Client: The target is a DUF2268 domain-containing protein from Pseudomonadaceae.

Target sequence: MQYLQLDCPQLQRLLLGTLLCMSSLPTSRRAADAVGPFAIPPRLHTLIWDDYLAFQPDLASKVRGLASQHCFLTDPHAELGYNLGYAAAIAWLVYQRQHMLPKAGASLASLARIWEASYPHRGGHAEDFRRAWRSN

Starting binder: SDEHESPRFRKFLEIFMEYLDAQDEYHKRYEKLQRAFEESGGHGGFPPDPELMEKYERAKRNFEEAHKRLLEELEEFRKEFRN

The predicted pose of the binder on its target:
């Protein structure tokens, strides 16, 4: 996954922490229509393609390549539910398009604040991220 | 000083990254196989180079195993937070 800069240790940790946090949040703290273990709302998924990736042709090609050839054309939001690699790339873009990627050596507290400030949740707090991380 | 990663967290991270890497390799091998079929001109489904096919099959098996490990680890985590 070097082409998505996932060789950065703190980015790997942000994405895993996001997965764990969104998988453990009560439904009242997730968007009602959120899809999959990363809990990505379809509107945000569409926004990322239409308003960000549309202007990044090389990146868009790489991200599209992670999705299935046929299923993506008919129901692209379903990909978020069963294709964890694609969903992780979209979660990465939630952070990247907002310029919220972690710096090298970022602390757990810093990663939790990045999630709280930039990832789609409903009333989530940095402590939710820290709790999910520490429960492992 | 209090940013310690538990051994379980580090294992989870390893499983997660192995899944992402295995998916990327499987995708690359799928693309190579598709390109070979296209370059052969679609001669009635002429079988591809056996080495190319074996690399694809190995990548597919590795991905399926990594996917299973990730889903098992995630489900065990979710049992601790089931509401």
């Amino acid at each position: 996954m070097q082409y998505l800069q996932l060789d950065c240790p703190q980015l790997q940790r942000l994405l895993l922490g996001t997965l764990l946090c969104m998988s453990s949040l009560p439904t009242s703290r997730r968007a009602a229509d959120a899809v999959g273990p990363f809990a990505i709302p379809p509107r945000l998924h569409t926004l990322i393609w239409d308003d960000y990736l549309a202007f990044q042709p090389d990146l868009a090609s790489k991200v599209r390549g992670l999705a299935s050839q046929h299923c993506f054309l008919t129901d692209p939001h379903a990909e978020l539910g069963y294709n964890l690699g694609y969903a992780a790339a979209i979660a990465w873009l939630v952070y990247q398009r907002q310029h919220m990627l972690p710096k090298a050596g970022a602390s757990l507290a810093s990663l939790a604040r990045i999630w709280e400030a930039s990832y789609p949740h409903r009333g989530g707090h940095a402590e939710d991220f820290r709790r999910a991380w520490r429960s492992n | 000083s209090d940013e310690h990663e538990s051994p379980r967290f580090r294992k989870f991270l390893e499983i997660f990254m192995e899944y992402l890497d295995a998916q990327d390799e499987y995708h690359k091998r799928y693309e190579k196989l598709q390109r070979a079929f296209e370059e052969s001109g679609g001669h009635g489904g002429f079988p591809p180079d056996p080495e190319l096919m074996e690399k694809y099959e190995r990548a597919k098996r590795n991905f399926e195993e990594a996917h299973k490990r990730l889903l098992e680890e995630l489900e065990e985590f979710r049992k601790e937070f089931r509401n």

Consultant: Every structure and binding effect discussed here is predicted by computation, not measured.

Client: What about alanine in place of the binder's Phe12, leucine in place of His27 and tryptophan in place of Phe77?

Consultant: The calculation favors this candidate, which becomes the parent. On the first helix, Ala12 keeps target Leu16 but gives up Leu20 and Asn136, while Leu27 trades a backbone hydrogen bond to target Gly65 for nonpolar contact with Leu66. On the second helix, Trp77 lays a broader ring against target Leu20, Ala132 and Ser135. No single change can take the credit.

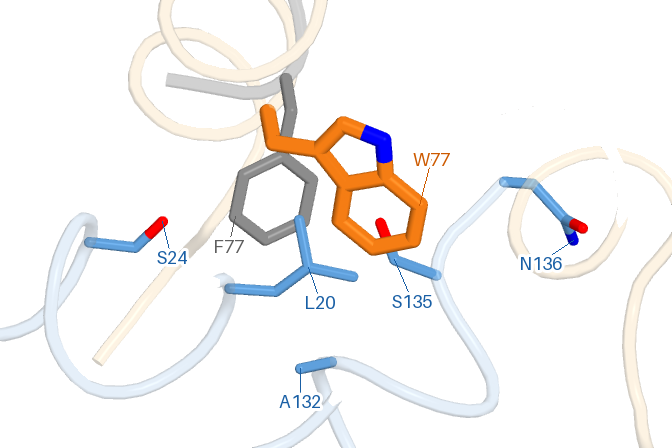
Tryptophan in place of Phe77 near target Leu20, Ala132 and Ser135, with the old side chain gray, the new orange and target residues blue. Here and below, any dashes link polar atoms that lie close in one sampled model; only those that persist from model to model count as bonds in the text.

Client: Lysine in place of Arg82?

Consultant: Predicted binding is essentially unchanged, so the parent stays. Neither positive side chain, at the second helix's end, makes lasting contact with the target.

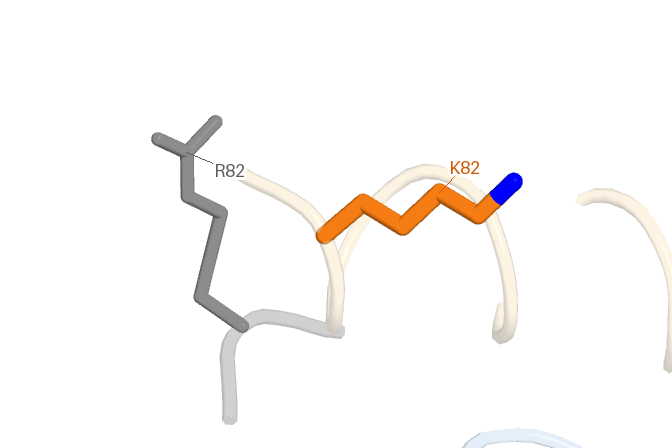
Lysine in place of Arg82, with no target residue close enough to draw.

Client: Proline in place of Glu5, valine in place of Phe9 and arginine in place of Asp24?

Consultant: This is far less likely to bind, by the model, and has no reliable placement. In the parent, loop residue Glu5 forms a salt bridge with target Arg13. On the first helix, Phe9 nestles among target Arg13, Leu16, Leu20 and Trp133, and Asp24 touches Met1. Losing the ring may matter, but the effects cannot be separated here.

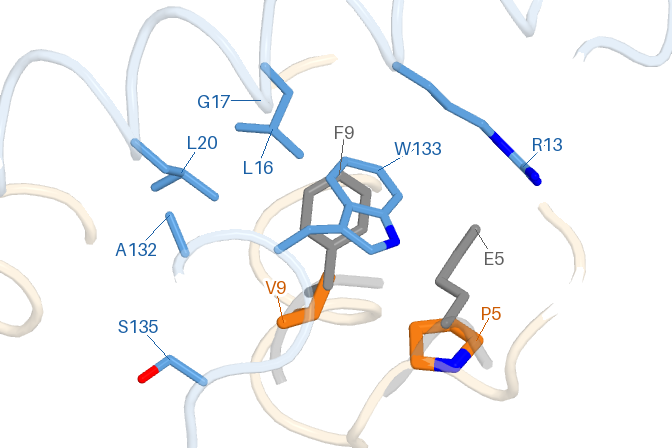
Valine in place of Phe9 and proline in place of Glu5, near target Arg13, Leu16 and Trp133.

Client: Leucine in place of Phe81?

Consultant: The calculation has no real preference, and the parent stands. Late in the second helix, phenylalanine touches target Arg131, and leucine adds Ser24 and Ala132. Either nonpolar side chain seems adequate.

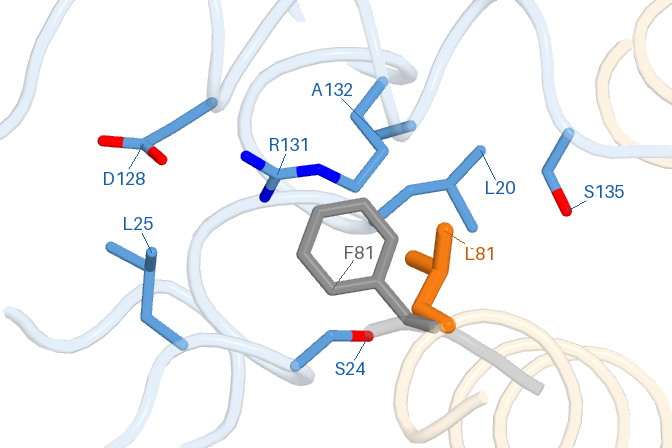
Leucine in place of Phe81, near target Ser24, Arg131 and Ala132.

Client: Leucine in place of the binder's Asn83?

Consultant: Predicted stability stays about level, so the change is not kept. This terminal residue goes from having no persistent partner to resting against target Arg131, apparently to little benefit.

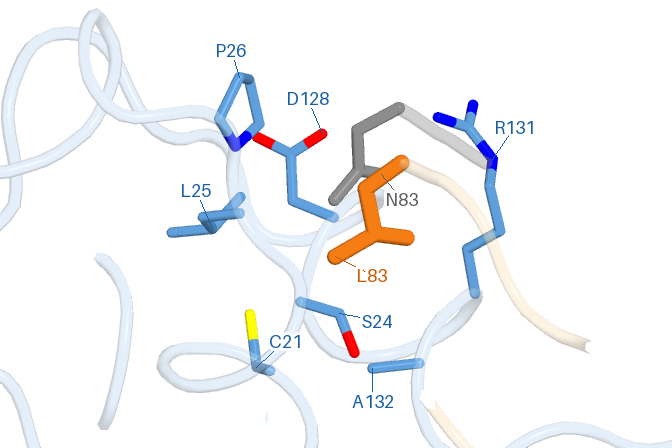
Leucine in place of binder Asn83, near target Arg131.

Client: Methionine in place of Phe9, glutamine in place of Ala12 and asparagine in place of Glu80?

Consultant: Together they are predicted to destabilize the complex greatly. Met9 retains target Trp133 and reaches Asn136 but loses Arg13, Leu16 and Leu20. Gln12 swaps target Leu16 for a hydrogen bond to Asn136, and position 80, on the second helix, loses its faint touch there. The new polar bond seems a poor return for the lost nonpolar packing.

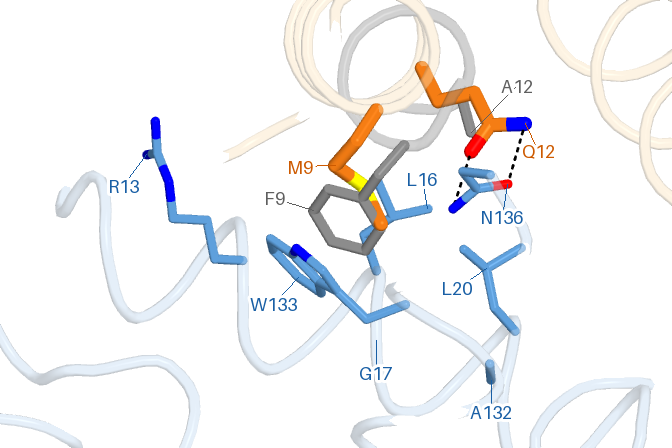
Methionine in place of Phe9 and glutamine in place of Ala12, near target Leu16, Trp133 and Asn136.

Client: Glutamine in place of Leu13?

Consultant: The calculation disfavors it. This first-helix leucine lies against target Gln12, Arg13 and Leu16, whereas glutamine keeps only Leu16. Binder Phe16 also loses target Phe38. A polar amide probably covers this surface less well.

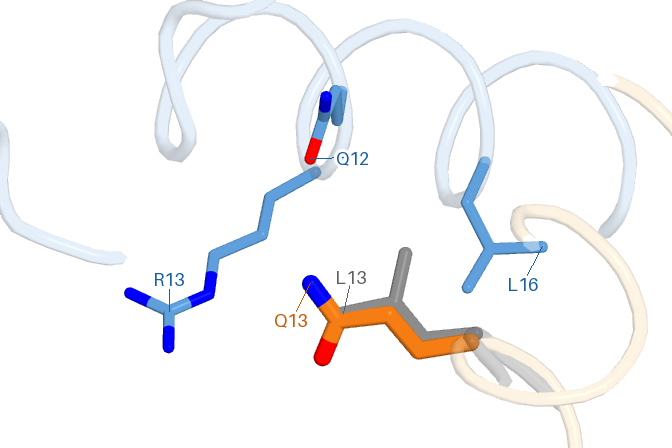
Glutamine in place of Leu13, near target Gln12, Arg13 and Leu16.

Client: Glycine in place of Phe9?

Consultant: Binding becomes much less likely, by the model. Where the ring fills the space among target Arg13, Leu16, Leu20 and Trp133, glycine only grazes Leu16 and Trp133. This lone change suggests the ring is an anchor, though glycine may also loosen the helix.

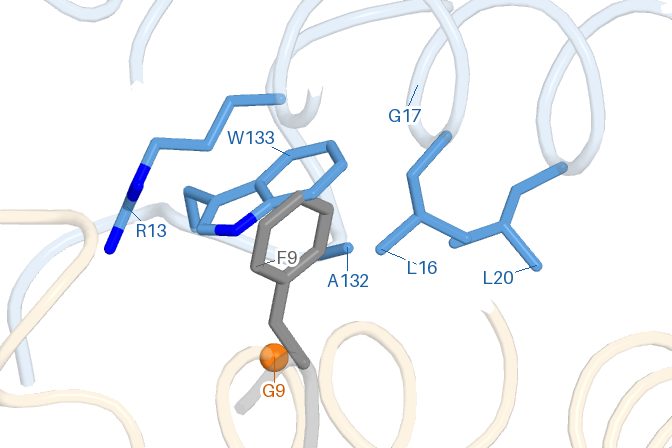
Glycine in place of Phe9, near target Arg13, Leu16, Leu20 and Trp133.

Client: Valine in place of Met17, arginine in place of Asp24 and glutamine in place of the binder's Asn83?

Consultant: The set is predicted to destabilize the complex. Val17, on the first helix, still meets target Gln12. Arg24 leaves target Met1 and just brushes Tyr3, while Gln83 stays unengaged. Binder Phe9 also loses target Arg13, and Phe16 loses Phe38. Which change is responsible is unclear.

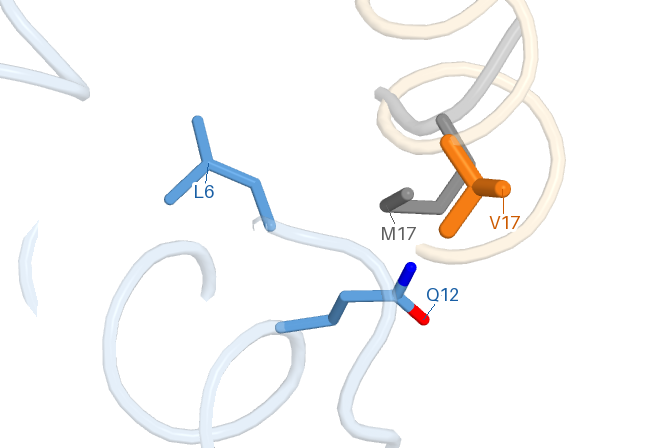
Valine in place of Met17, near target Leu6 and Gln12.

Client: Proline in place of Glu5, alone?

Consultant: This candidate is more likely to bind, by the model, and becomes the parent. The salt bridge to target Arg13 goes, but proline sits against both Arg13 and Trp133. Binder Asp2 and Ser6 gain backbone hydrogen bonds with target Trp133, and Asp2 also reaches Leu108. Proline restricts backbone motion, so it may hold the loop in a suitable shape. The earlier trio's result therefore points toward Val9 or Arg24.

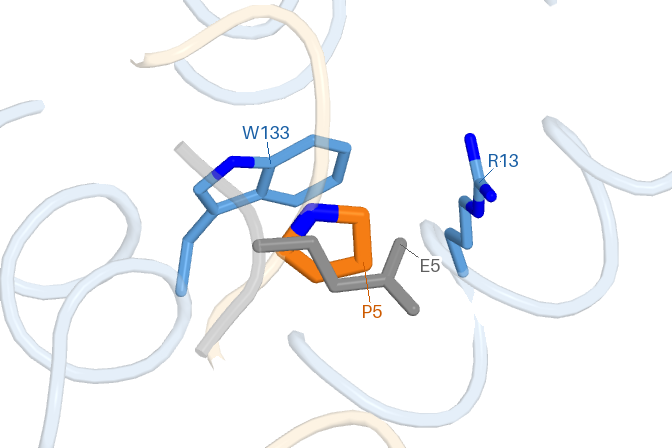
Proline in place of Glu5, near target Arg13 and Trp133.

Client: Leucine in place of Phe16?

Consultant: It is strongly disfavored by the calculation. This first-helix ring occupies a nonpolar patch of target Leu15, Leu16, Leu19, Phe38 and Ala88. Leucine reaches only target Leu19 and Leu20, and the binder shifts. Being nonpolar seems insufficient without the ring's size and shape.

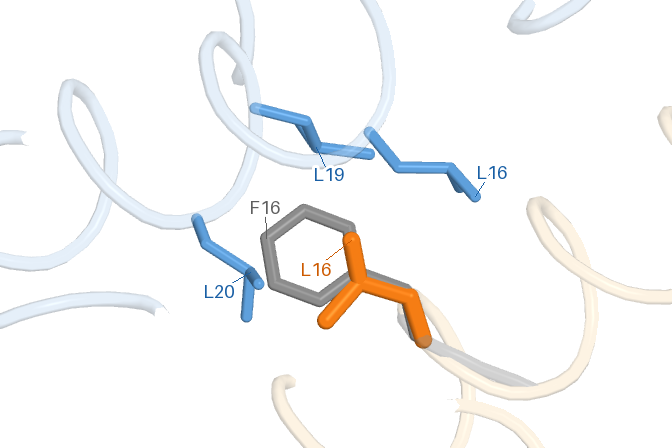
Leucine in place of Phe16, with the old binder laid onto the new pose, near target Leu16, Leu19 and Leu20.

Client: Valine in place of Phe9, valine in place of Met17 and histidine in place of Leu74?

Consultant: The model makes binding far less likely. Of the ring's target partners, Val9 keeps only Leu20 and Trp133. Val17 still touches target Gln12, and His74, on the second helix, keeps Leu19 and adds Pro37. The binder moves, and its Asp2 and His4 lose their hydrogen bonds to target Trp133. An underfilled site at position 9 is one plausible cause.

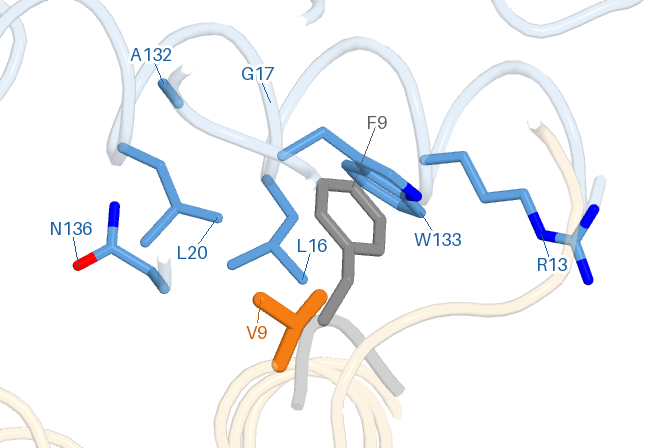
Valine in place of Phe9, near target Leu16, Leu20 and Trp133.

Client: Aspartate in place of Glu3, leucine in place of Phe16 and glutamine in place of Tyr30?

Consultant: A large destabilization is predicted, with no dependable binding arrangement. In the parent, loop residue Glu3 only skims target Arg13 and Trp133, and first-helix Tyr30 has no regular partner. Removing the Phe16 ring, already costly alone, could suffice.

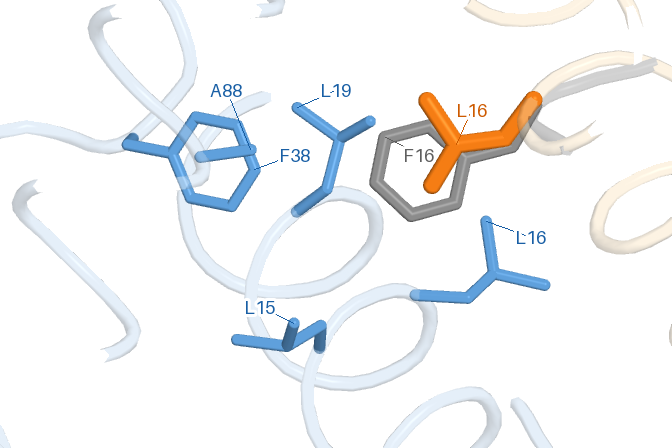
Leucine in place of Phe16, with the variant laid onto the parent's pose, near target Leu15, Leu19 and Phe38.

Client: Valine in place of Phe9, leucine in place of Phe16 and arginine in place of Tyr26?

Consultant: The calculation heavily disfavors them and cannot settle where the binder sits. Tyr26, on the first helix, has no stable target contact to lose, so the likelier cause is removing both rings that flank target Leu16.

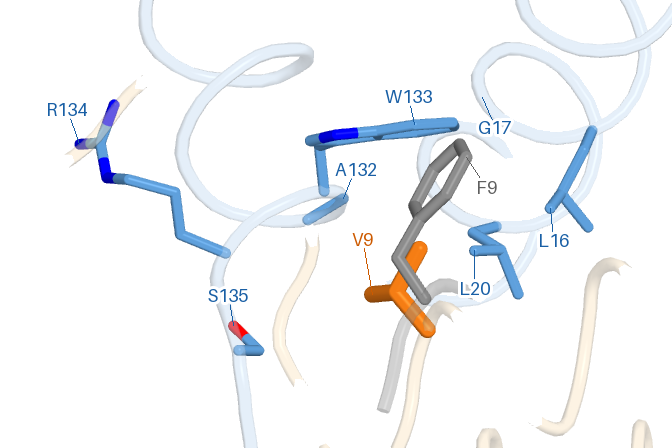
Valine in place of Phe9, near target Leu16, Leu20 and Trp133.

Client: Leucine in place of Ala12?

Consultant: That is predicted to destabilize the complex severely. Alanine touches target Leu16, whereas leucine meets Leu20 instead. The binder's loop suffers too: Asp2 loses target Leu108 and Trp133, and Pro5 loses Arg13. Leucine may disturb how the helix seats, though bulk alone is an uncertain explanation, since the starting design accommodates phenylalanine here.

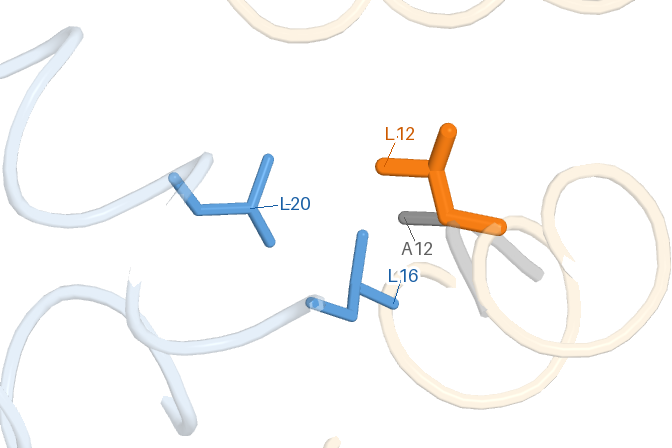
Leucine in place of Ala12, near target Leu16 and Leu20.

Client: Aspartate in place of Glu3, leucine in place of Ala12 and arginine in place of Asp24?

Consultant: These are much less likely to bind, by the model. Asp3 remains marginal, Leu12 again trades target Leu16 for Leu20, and Arg24 forfeits aspartate's hydrogen bond to the target's Met1 backbone. The loop again loses hydrogen bonds to target Trp133. Leu12 alone could account for the drop.

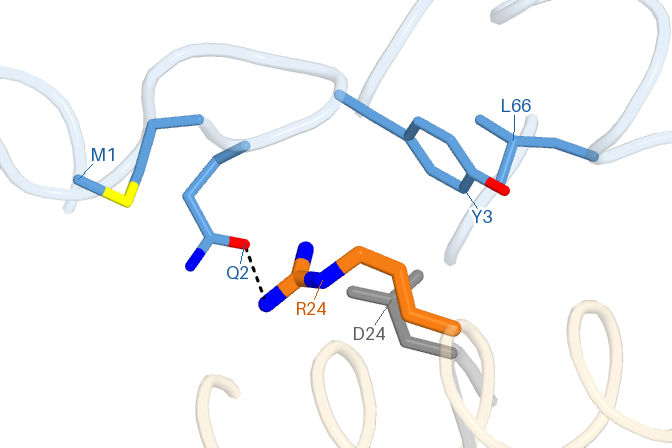
Arginine in place of Asp24, near target Met1 and Tyr3.

Client: Histidine in place of Leu74, alone?

Consultant: The calculation strongly disfavors it, and no trustworthy placement emerges. The parent's leucine rests against target Leu19, where a polar ring probably fits poorly. His74 may thus also contribute to the earlier result with Val9 and Val17.

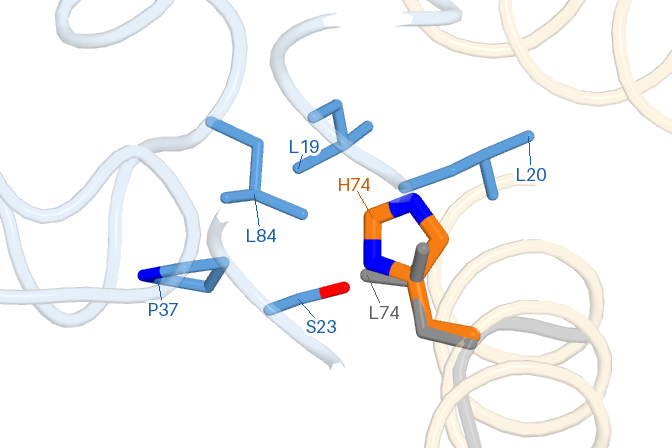
Histidine in place of Leu74, with the variant laid onto the parent's pose, near target Leu19 and Pro37.

Client: Which design comes out best?

Consultant: The parent carrying Pro5, Ala12, Leu27 and Trp77. It is favored over the start by the calculation, and its interface is predicted with confidence.

Its sequence: SDEHPSPRFRKALEIFMEYLDAQDEYLKRYEKLQRAFEESGGHGGFPPDPELMEKYERAKRNFEEAHKRLLEELEEWRKEFRN

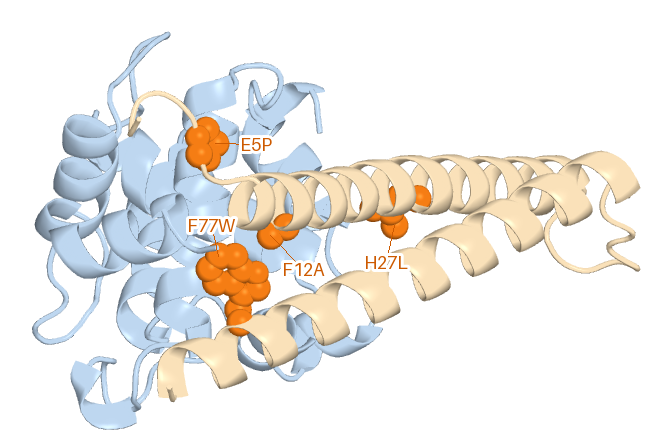
The whole final complex, with the target pale blue, the binder pale orange and side chains that differ from the start as orange spheres.

Client: What does this target want from a binder?

Consultant: The predictions favor nonpolar coverage of the target helix bearing Leu16, Leu19 and Leu20, using phenylalanine at binder positions 9 and 16 and leucine at 13 and 74. They also favor proline at 5, with the loop hydrogen-bonded to target Trp133, and Ala12, Leu27 and Trp77 as a group. Binder positions 81 to 83 tolerate the single changes tried, without gain.

They argue against shrinking either anchoring ring, polar residues at 13 or 74, and leucine at 12. Arginine at 24 appears only in disfavored combinations, so its own effect remains uncertain.